Researcher: A phenylalanine in a surface loop marks this site on the chi subunit of DNA polymerase III from Inhella. We start with a 64-residue minibinder.

The target's sequence is: MPAVRFYTGLADRPGFAARLLRKAARQDLKVWVVGDEAELRVLSQRLWSLPGFAAHAGVQASPALRRRSPLRFSKGFAADADCTALLNLTADVPPELARWQFVFELVGREPEDVQQGRRQFKAYRAQGLTPEHFESETA

The starting binder's sequence is: MKEKLFELFRQYDPDLTDEYLDQVYRNFSVNYPRAAAADAGDPEALAILERFVDENVDQVLRHR

Predicted complex (target, then binder):
Amino acid sequence: MPAVRFYTGLADRPGFAARLLRKAARQDLKVWVVGDEAELRVLSQRLWSLPGFAAHAGVQASPALRRRSPLRFSKGFAADADCTALLNLTADVPPELARWQFVFELVGREPEDVQQGRRQFKAYRAQGLTPEHFESETA
Amino acid sequence: MKEKLFELFRQYDPDLTDEYLDQVYRNFSVNYPRAAAADAGDPEALAILERFVDENVDQVLRHR
Repeated sequence: MPAVRFYTGLADRPGFAARLLRKAARQDLKVWVVGDEAELRVLSQRLWSLPGFAAHAGVQASPALRRRSPLRFSKGFAADADCTALLNLTADVPPELARWQFVFELVGREPEDVQQGRRQFKAYRAQGLTPEHFESETA
Repeated sequence: MKEKLFELFRQYDPDLTDEYLDQVYRNFSVNYPRAAAADAGDPEALAILERFVDENVDQVLRHR
């Protein structure tokens, strides 16, 4: 069962996601990143603008680029077998939670974002998980 | 400068693909837009590129 980690109070959710992903990749995690096309495009732009290179494969990347990329973008939860971590940018609850080592949830500071984060948190609790909660004031 | 970036990284690993190095160049161009836009013969832009290669080669090779 995964370690589920909620990062809350985020003022800049895509910027936080990019920094989180770069850190995860540098720690040898292979991360499956799920979101819609607009969110993934913004996240890719944020990754490109970080100092220091962080390899990532967009939704339409070639198989060769995908295999060498620790960060792999998708619109769906059907992940490559070697990815052990999930960054969930969607409002959906991921299926097959037992396959993941880590699941990351990023919650913005707006009231609607907080409400959605609470729904996700409850969904993980309903499956017997105890998510960790990390409140971010500024990042 | 793109062709020069490809050349410099390929000195470490000639099998790096264009698609992968396009991503590396995108990172360079966003972080150093004036250097990326400069002529390949511009010595200040080339010095910036050479530092970028030194700073990032380990990460680029790690995921090849």

Modeller: That residue is the target's Phe53, and the binder's second and fourth helices sit against it. All the structures and effects we discuss come from comparing computed predictions, and none is measured.

Researcher: The starting design is our baseline. What happens with the binder mutations Asn31 to Asp and His63 to Leu?

Modeller: Predicted binding is much weaker, so the baseline stays. Asn31, in the second helix, hydrogen-bonds to the target's backbone at Trp48 and Leu50, while His63, in the binder's tail, rests on the target's Ala55 and Pro70. The variant has no reliable placement, and this round cannot separate the mutations.

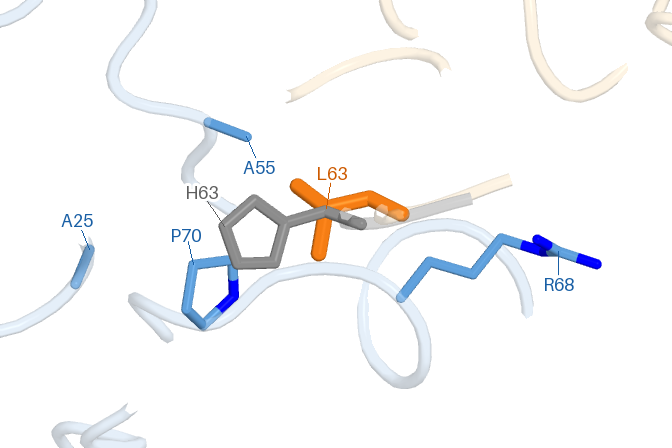
His63 to Leu, with the old side chain in gray, the new one in orange, and target residues Ala25, Ala55, Arg68 and Pro70 in blue. Only one of the repeated predictions is pictured each time, with dashes for its possible hydrogen bonds; only those that persist from model to model count as bonds in the text.

Researcher: What about Arg26 to Phe with Gln59 to Arg?

Modeller: The predicted effect is negative, and neither is kept. Arg26, in the second helix, lies against the target's Trp48, and Gln59, in the fourth, against its Phe53. The pair swaps a charge for a ring at one site and adds a charge at the other. The resulting complex is too uncertain to show which matters.

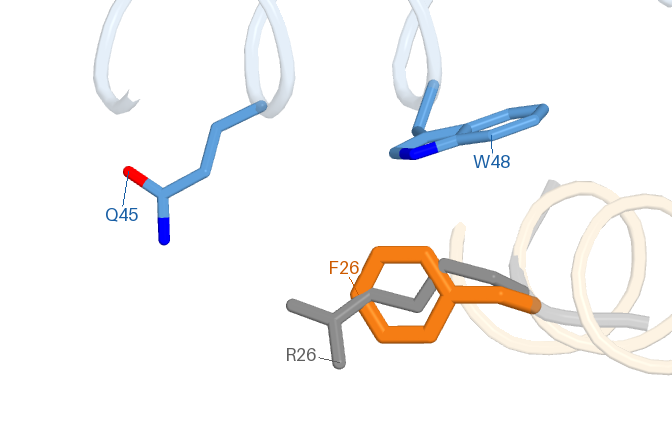
Arg26 to Phe, with the target's Gln45 and Trp48.

Researcher: And Gln23 to Asp with Arg64 to Gln?

Modeller: They weaken predicted binding greatly and are dropped. Gln23, in the second helix, touches the target's Phe53 and His56 and hydrogen-bonds to the His56 backbone. Arg64, the binder's end residue, only grazes the target's Arg68. A shorter, charged Asp might miss that backbone bond, but with paired mutations and no dependable pose, that is conjecture.

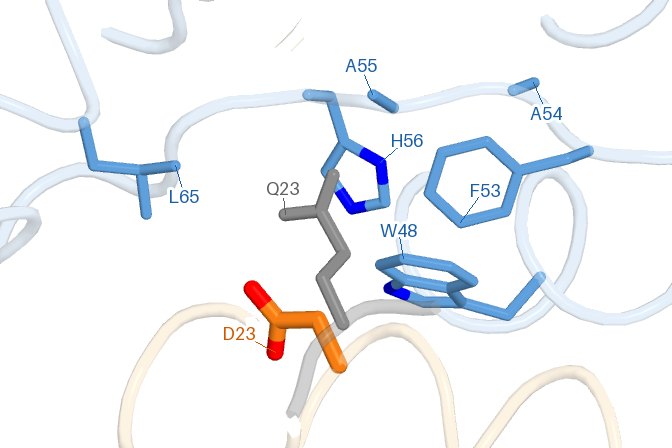
Gln23 to Asp, with target residues including Phe53, His56 and Leu65.

Researcher: How does Val30 to Thr fare?

Modeller: Predicted binding is stronger, and this becomes the baseline. Either side chain sits in the second helix against the target's Trp48 and Ser49. Thr keeps Val's branched shape while replacing a methyl with a hydroxyl, which may suit a partly polar spot, but the unchanged contacts do not explain the gain.

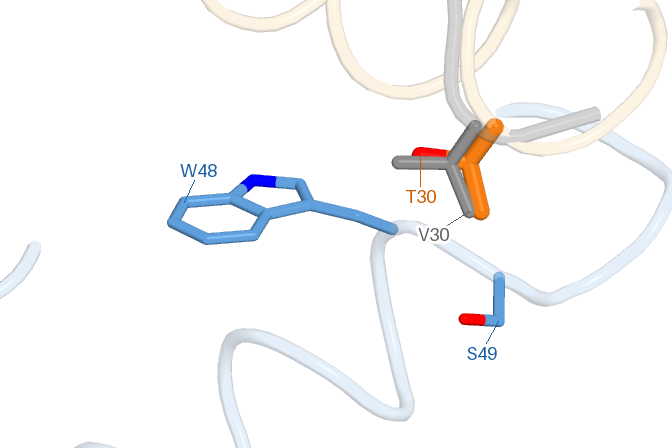
Val30 to Thr, with the target's Trp48 and Ser49.

Researcher: What does Asn31 to Asp do by itself?

Modeller: It has a large negative predicted effect, so Asn stays. The Asn amide can donate hydrogen bonds to backbone carbonyls, such as those of the target's Trp48 and Leu50. Asp cannot, and its charge would repel those oxygens. That may be why the binder finds no convincing position, and it could account for the earlier loss alongside Leu63.

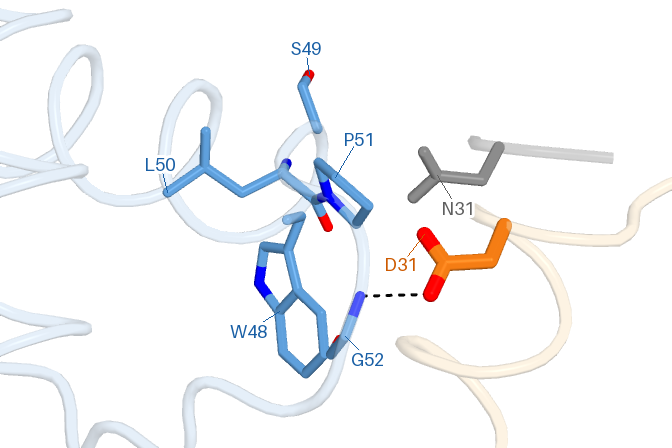
Asn31 to Asp, with the target's stretch from Trp48 to Gly52.

Researcher: Suppose we combine Gln23 to Phe with Arg64 to Asp.

Modeller: Predicted binding weakens, and the baseline is unchanged. Phe23 keeps contact with the target's Phe53, Ala55 and His56 and reaches Trp48 and Leu65, but gives up Gln's hydrogen bonding to His56. Asp64 removes a like-charge approach to the target's Arg68 and just brushes Arg67.

Elsewhere, the binder's Asn56 gains a hydrogen bond to the target's Arg26, and Gln59 meets Phe53. However, the binder's Glu19 loses the Ser62 backbone and Leu65, and Asn31 loses the Leu50 backbone. The added packing may not repay the lost polar contacts, though neither mutation can be singled out.

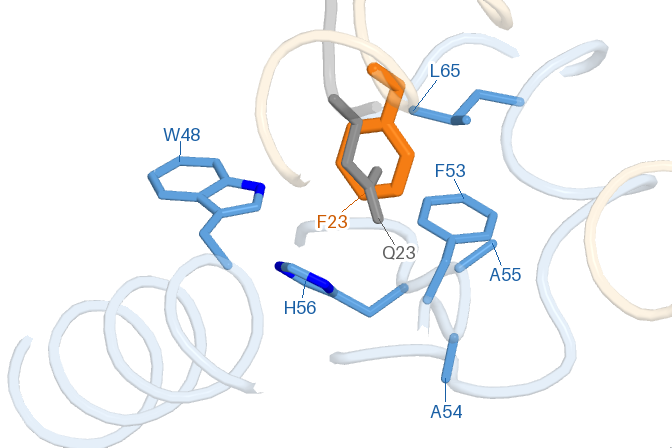
Gln23 to Phe, with target residues including Trp48, Phe53, His56 and Leu65.

Researcher: What comes of the binder's Arg26 to Gln?

Modeller: The effect is predicted to be negative, so Arg remains. Both side chains lie against the target's Trp48, leaving no lost contact to explain it. Arg's long, positively charged side chain may suit an indole ring better than a neutral one does. That would also fit the round containing Phe26.

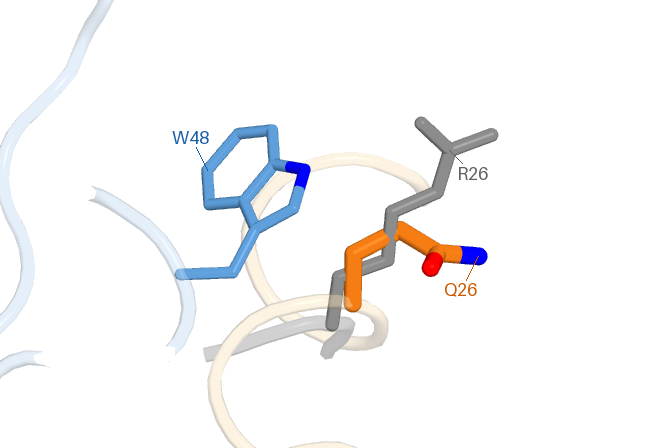
The binder's Arg26 to Gln, with the target's Trp48.

Researcher: And Phe52 to Tyr, in the fourth helix?

Modeller: Here the predicted effect is positive, and Tyr52 joins Thr30 in the baseline. Phe52 has no consistent contact with the target, whereas Tyr lightly touches its Phe53. The binder's Asn27 also gains a hydrogen bond to the Phe53 backbone. The added hydroxyl may help settle the binder against this loop, although so light a touch explains little.

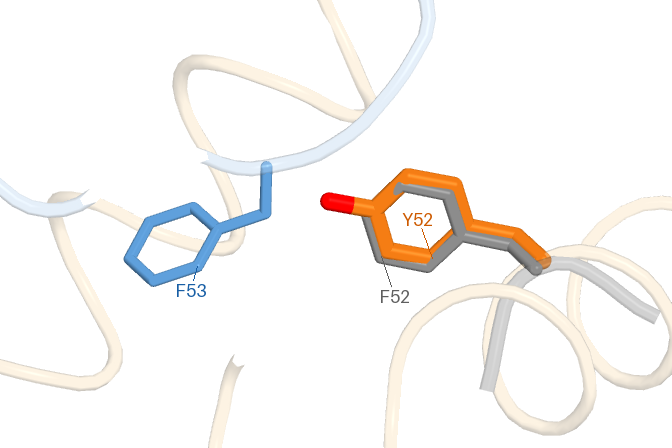
Phe52 to Tyr, with the target's Phe53.

Researcher: What about Asn56 to Phe, a turn along that helix?

Modeller: Predicted binding becomes far weaker, and we keep Asn. It both touches the target's Phe53 and hydrogen-bonds to its backbone. Phe cannot make that bond and needs more room, either of which could explain why no trustworthy complex emerges.

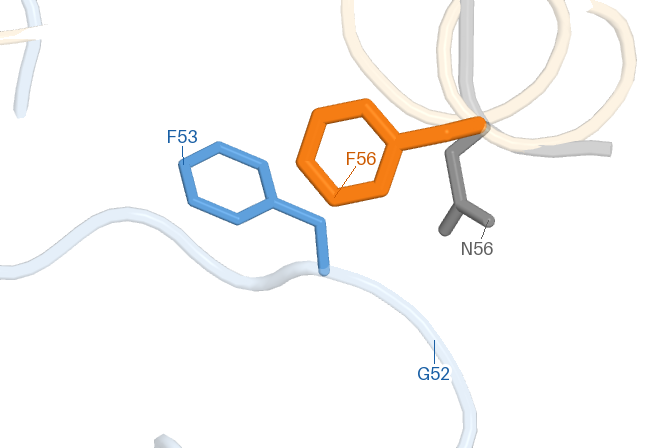
Asn56 to Phe, laid onto the earlier design's pose, with the target's Gly52 and Phe53.

Researcher: How does Glu19 to Phe compare with the baseline?

Modeller: Its predicted effect is strongly negative, so it is set aside. Glu19, in the second helix, hydrogen-bonds to the side chain and backbone of the target's Ser62 and leans on Leu65. Phe retains only the Leu65 contact. The binder's Asn27 picks up a bond to the target's Gly52 backbone, but that apparently cannot replace the hold on Ser62.

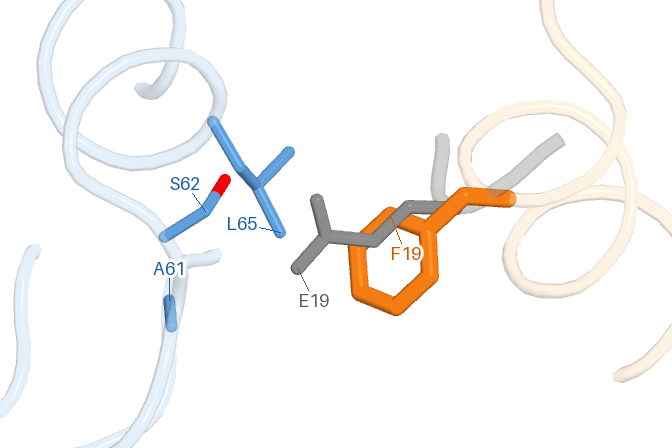
Glu19 to Phe, with the target's Ala61, Ser62 and Leu65.

Researcher: And Asn27 to Phe?

Modeller: Much weaker binding is predicted, and Asn27 stays. From the second helix, it hydrogen-bonds to the target's backbone at Trp48, Leu50 and Phe53 while resting against Phe53. A compact amide can both donate and accept bonds within such a loop. A bulky ring does neither, which probably explains the uncertain placement.

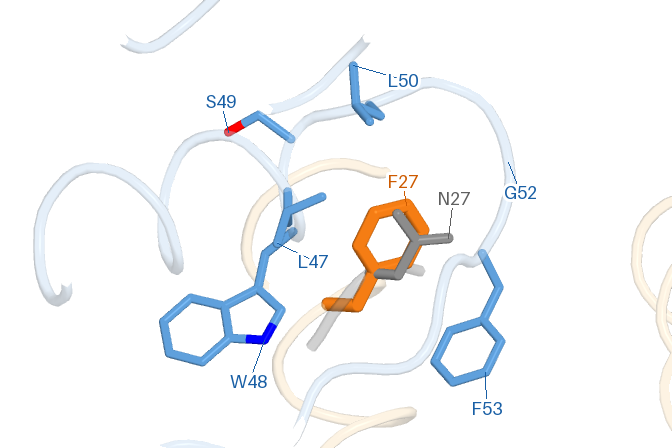
Asn27 to Phe, laid onto the earlier design's pose, with target residues including Trp48, Leu50 and Phe53.

Researcher: What happens with Leu16 to Glu and Arg26 to Leu together?

Modeller: The pair has a large negative effect in the prediction and is discarded. Leu16, in a binder loop, only skims the target's Arg68, and the binder's Arg26 lies on Trp48. Glu might seem a natural partner for Arg68, but there is no credible pose to show such a pairing. Either mutation could be responsible.

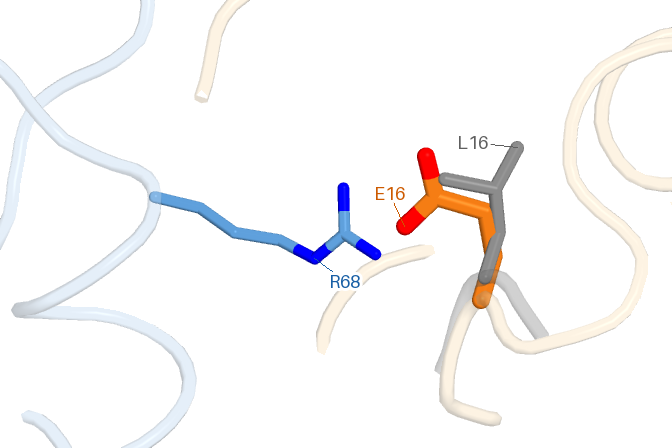
Leu16 to Glu, laid onto the earlier design's pose, with the target's Arg68.

Researcher: What about Thr30 to Val with His63 to Trp?

Modeller: Predicted binding strengthens, and both mutations enter the baseline. The restored Val30 touches the target's Ser49 but lacks Thr's contact with Trp48. His63 in the outgoing baseline rests on the target's Arg68 and Pro70. Trp keeps those contacts and extends to Asp28 and Lys30, while its backbone hydrogen-bonds to Arg68.

A broad indole can cover proline and the hydrocarbon parts of charged side chains. That is a plausible source of the gain, given Thr's earlier advantage over Val, but no variant tests Trp63 alone.

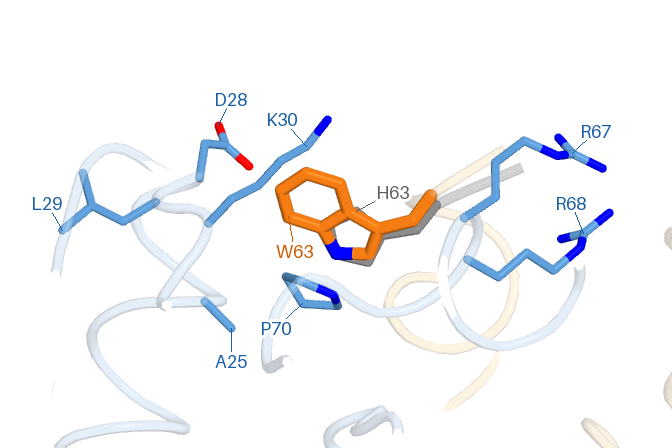
His63 to Trp, with target residues including Asp28, Lys30, Arg68 and Pro70.

Researcher: How does Glu19 to Thr turn out?

Modeller: Predicted binding is far weaker, so Glu is retained. Thr can hydrogen-bond, but it is short and uncharged, and the binder no longer docks convincingly. Taken with Phe19, this suggests that engaging the target's Ser62 takes both reach and a good hydrogen-bond acceptor.

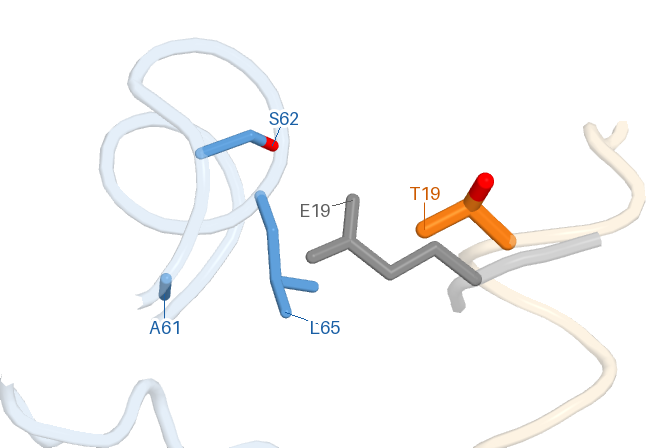
Glu19 to Thr, with the target's Ala61, Ser62 and Leu65.

Researcher: And Leu16 to Lys?

Modeller: The predicted effect is large and negative, and the baseline holds. Leu's faint contact with the target's Arg68 hardly explains the loss of a reliable pose. Lys could repel Arg68, but the variant containing Glu16 also fares badly. Perhaps Leu supports the binder's own fold, which a charge of either sign could disturb.

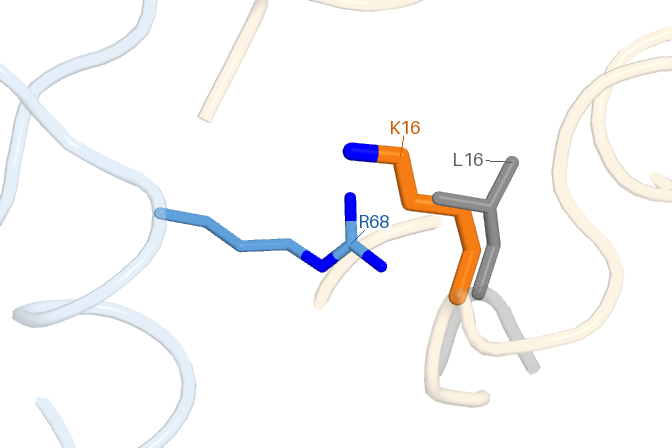
Leu16 to Lys, laid onto the earlier design's pose, with the target's Arg68.

Researcher: What does Asn31 to Phe do?

Modeller: It leaves predicted binding much weaker and is not carried forward. Asn31 in this baseline hydrogen-bonds to the target's Leu50 backbone, and with Phe the placement becomes unreliable. Phe and Asp differ greatly in size and charge, but neither side chain donates a hydrogen bond, so that is the likely requirement.

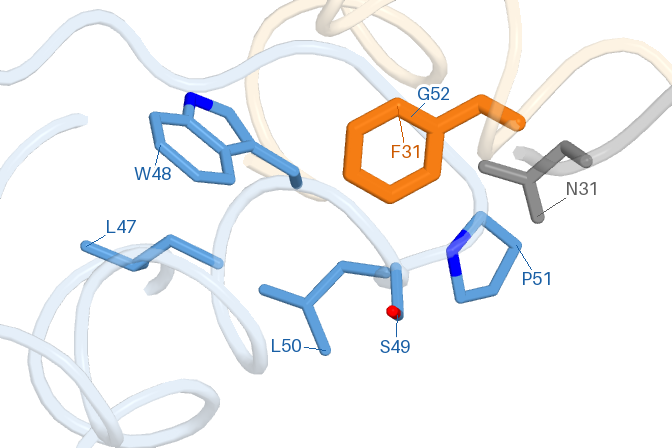
Asn31 to Phe, laid onto the earlier design's pose, with the target's stretch from Leu47 to Gly52.

Researcher: Which design is best overall?

Modeller: The one that differs from the start by Phe52 to Tyr and His63 to Trp, with position 30 back at Val. Its predicted binding is far stronger than the starting design's, and its interface is modelled with confidence.

Its sequence is: MKEKLFELFRQYDPDLTDEYLDQVYRNFSVNYPRAAAADAGDPEALAILERYVDENVDQVLRWR

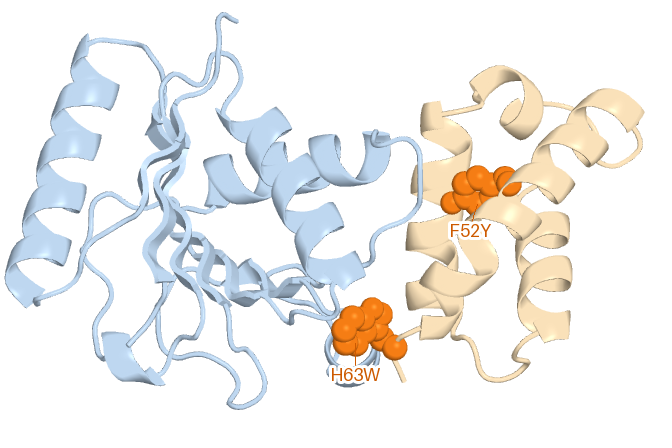
The whole final complex, with the target in pale blue, the binder in pale orange, and the side chains that differ from the start as orange spheres.

Researcher: So what does this target want from a binder?

Modeller: The predictions favor compact amides at binder positions 27, 31 and 56, bonding to the target's backbone from Trp48 to Phe53. They favor Glu19 reaching the target's Ser62 and Arg26 lying on its Trp48. Gln23 at the target's His56 is supported too, though only by paired mutations.

The binder's Tyr20 and Val24, in the second helix, and Val60, in the fourth, provide packing around Phe53. Its Asp13 and Arg62 form salt bridges with the target's Arg68 and Asp28, respectively. None of those positions is varied here.

At the edges, the predictions favor Tyr52, a small branched residue at 30 and, more tentatively, a broad aromatic at 63. They argue against a charge at 16, a shorter side chain at 19, Asp at 31, and above all against swapping the hydrogen-bonding side chains at 19, 27, 31 or 56 for a bulky nonpolar ring.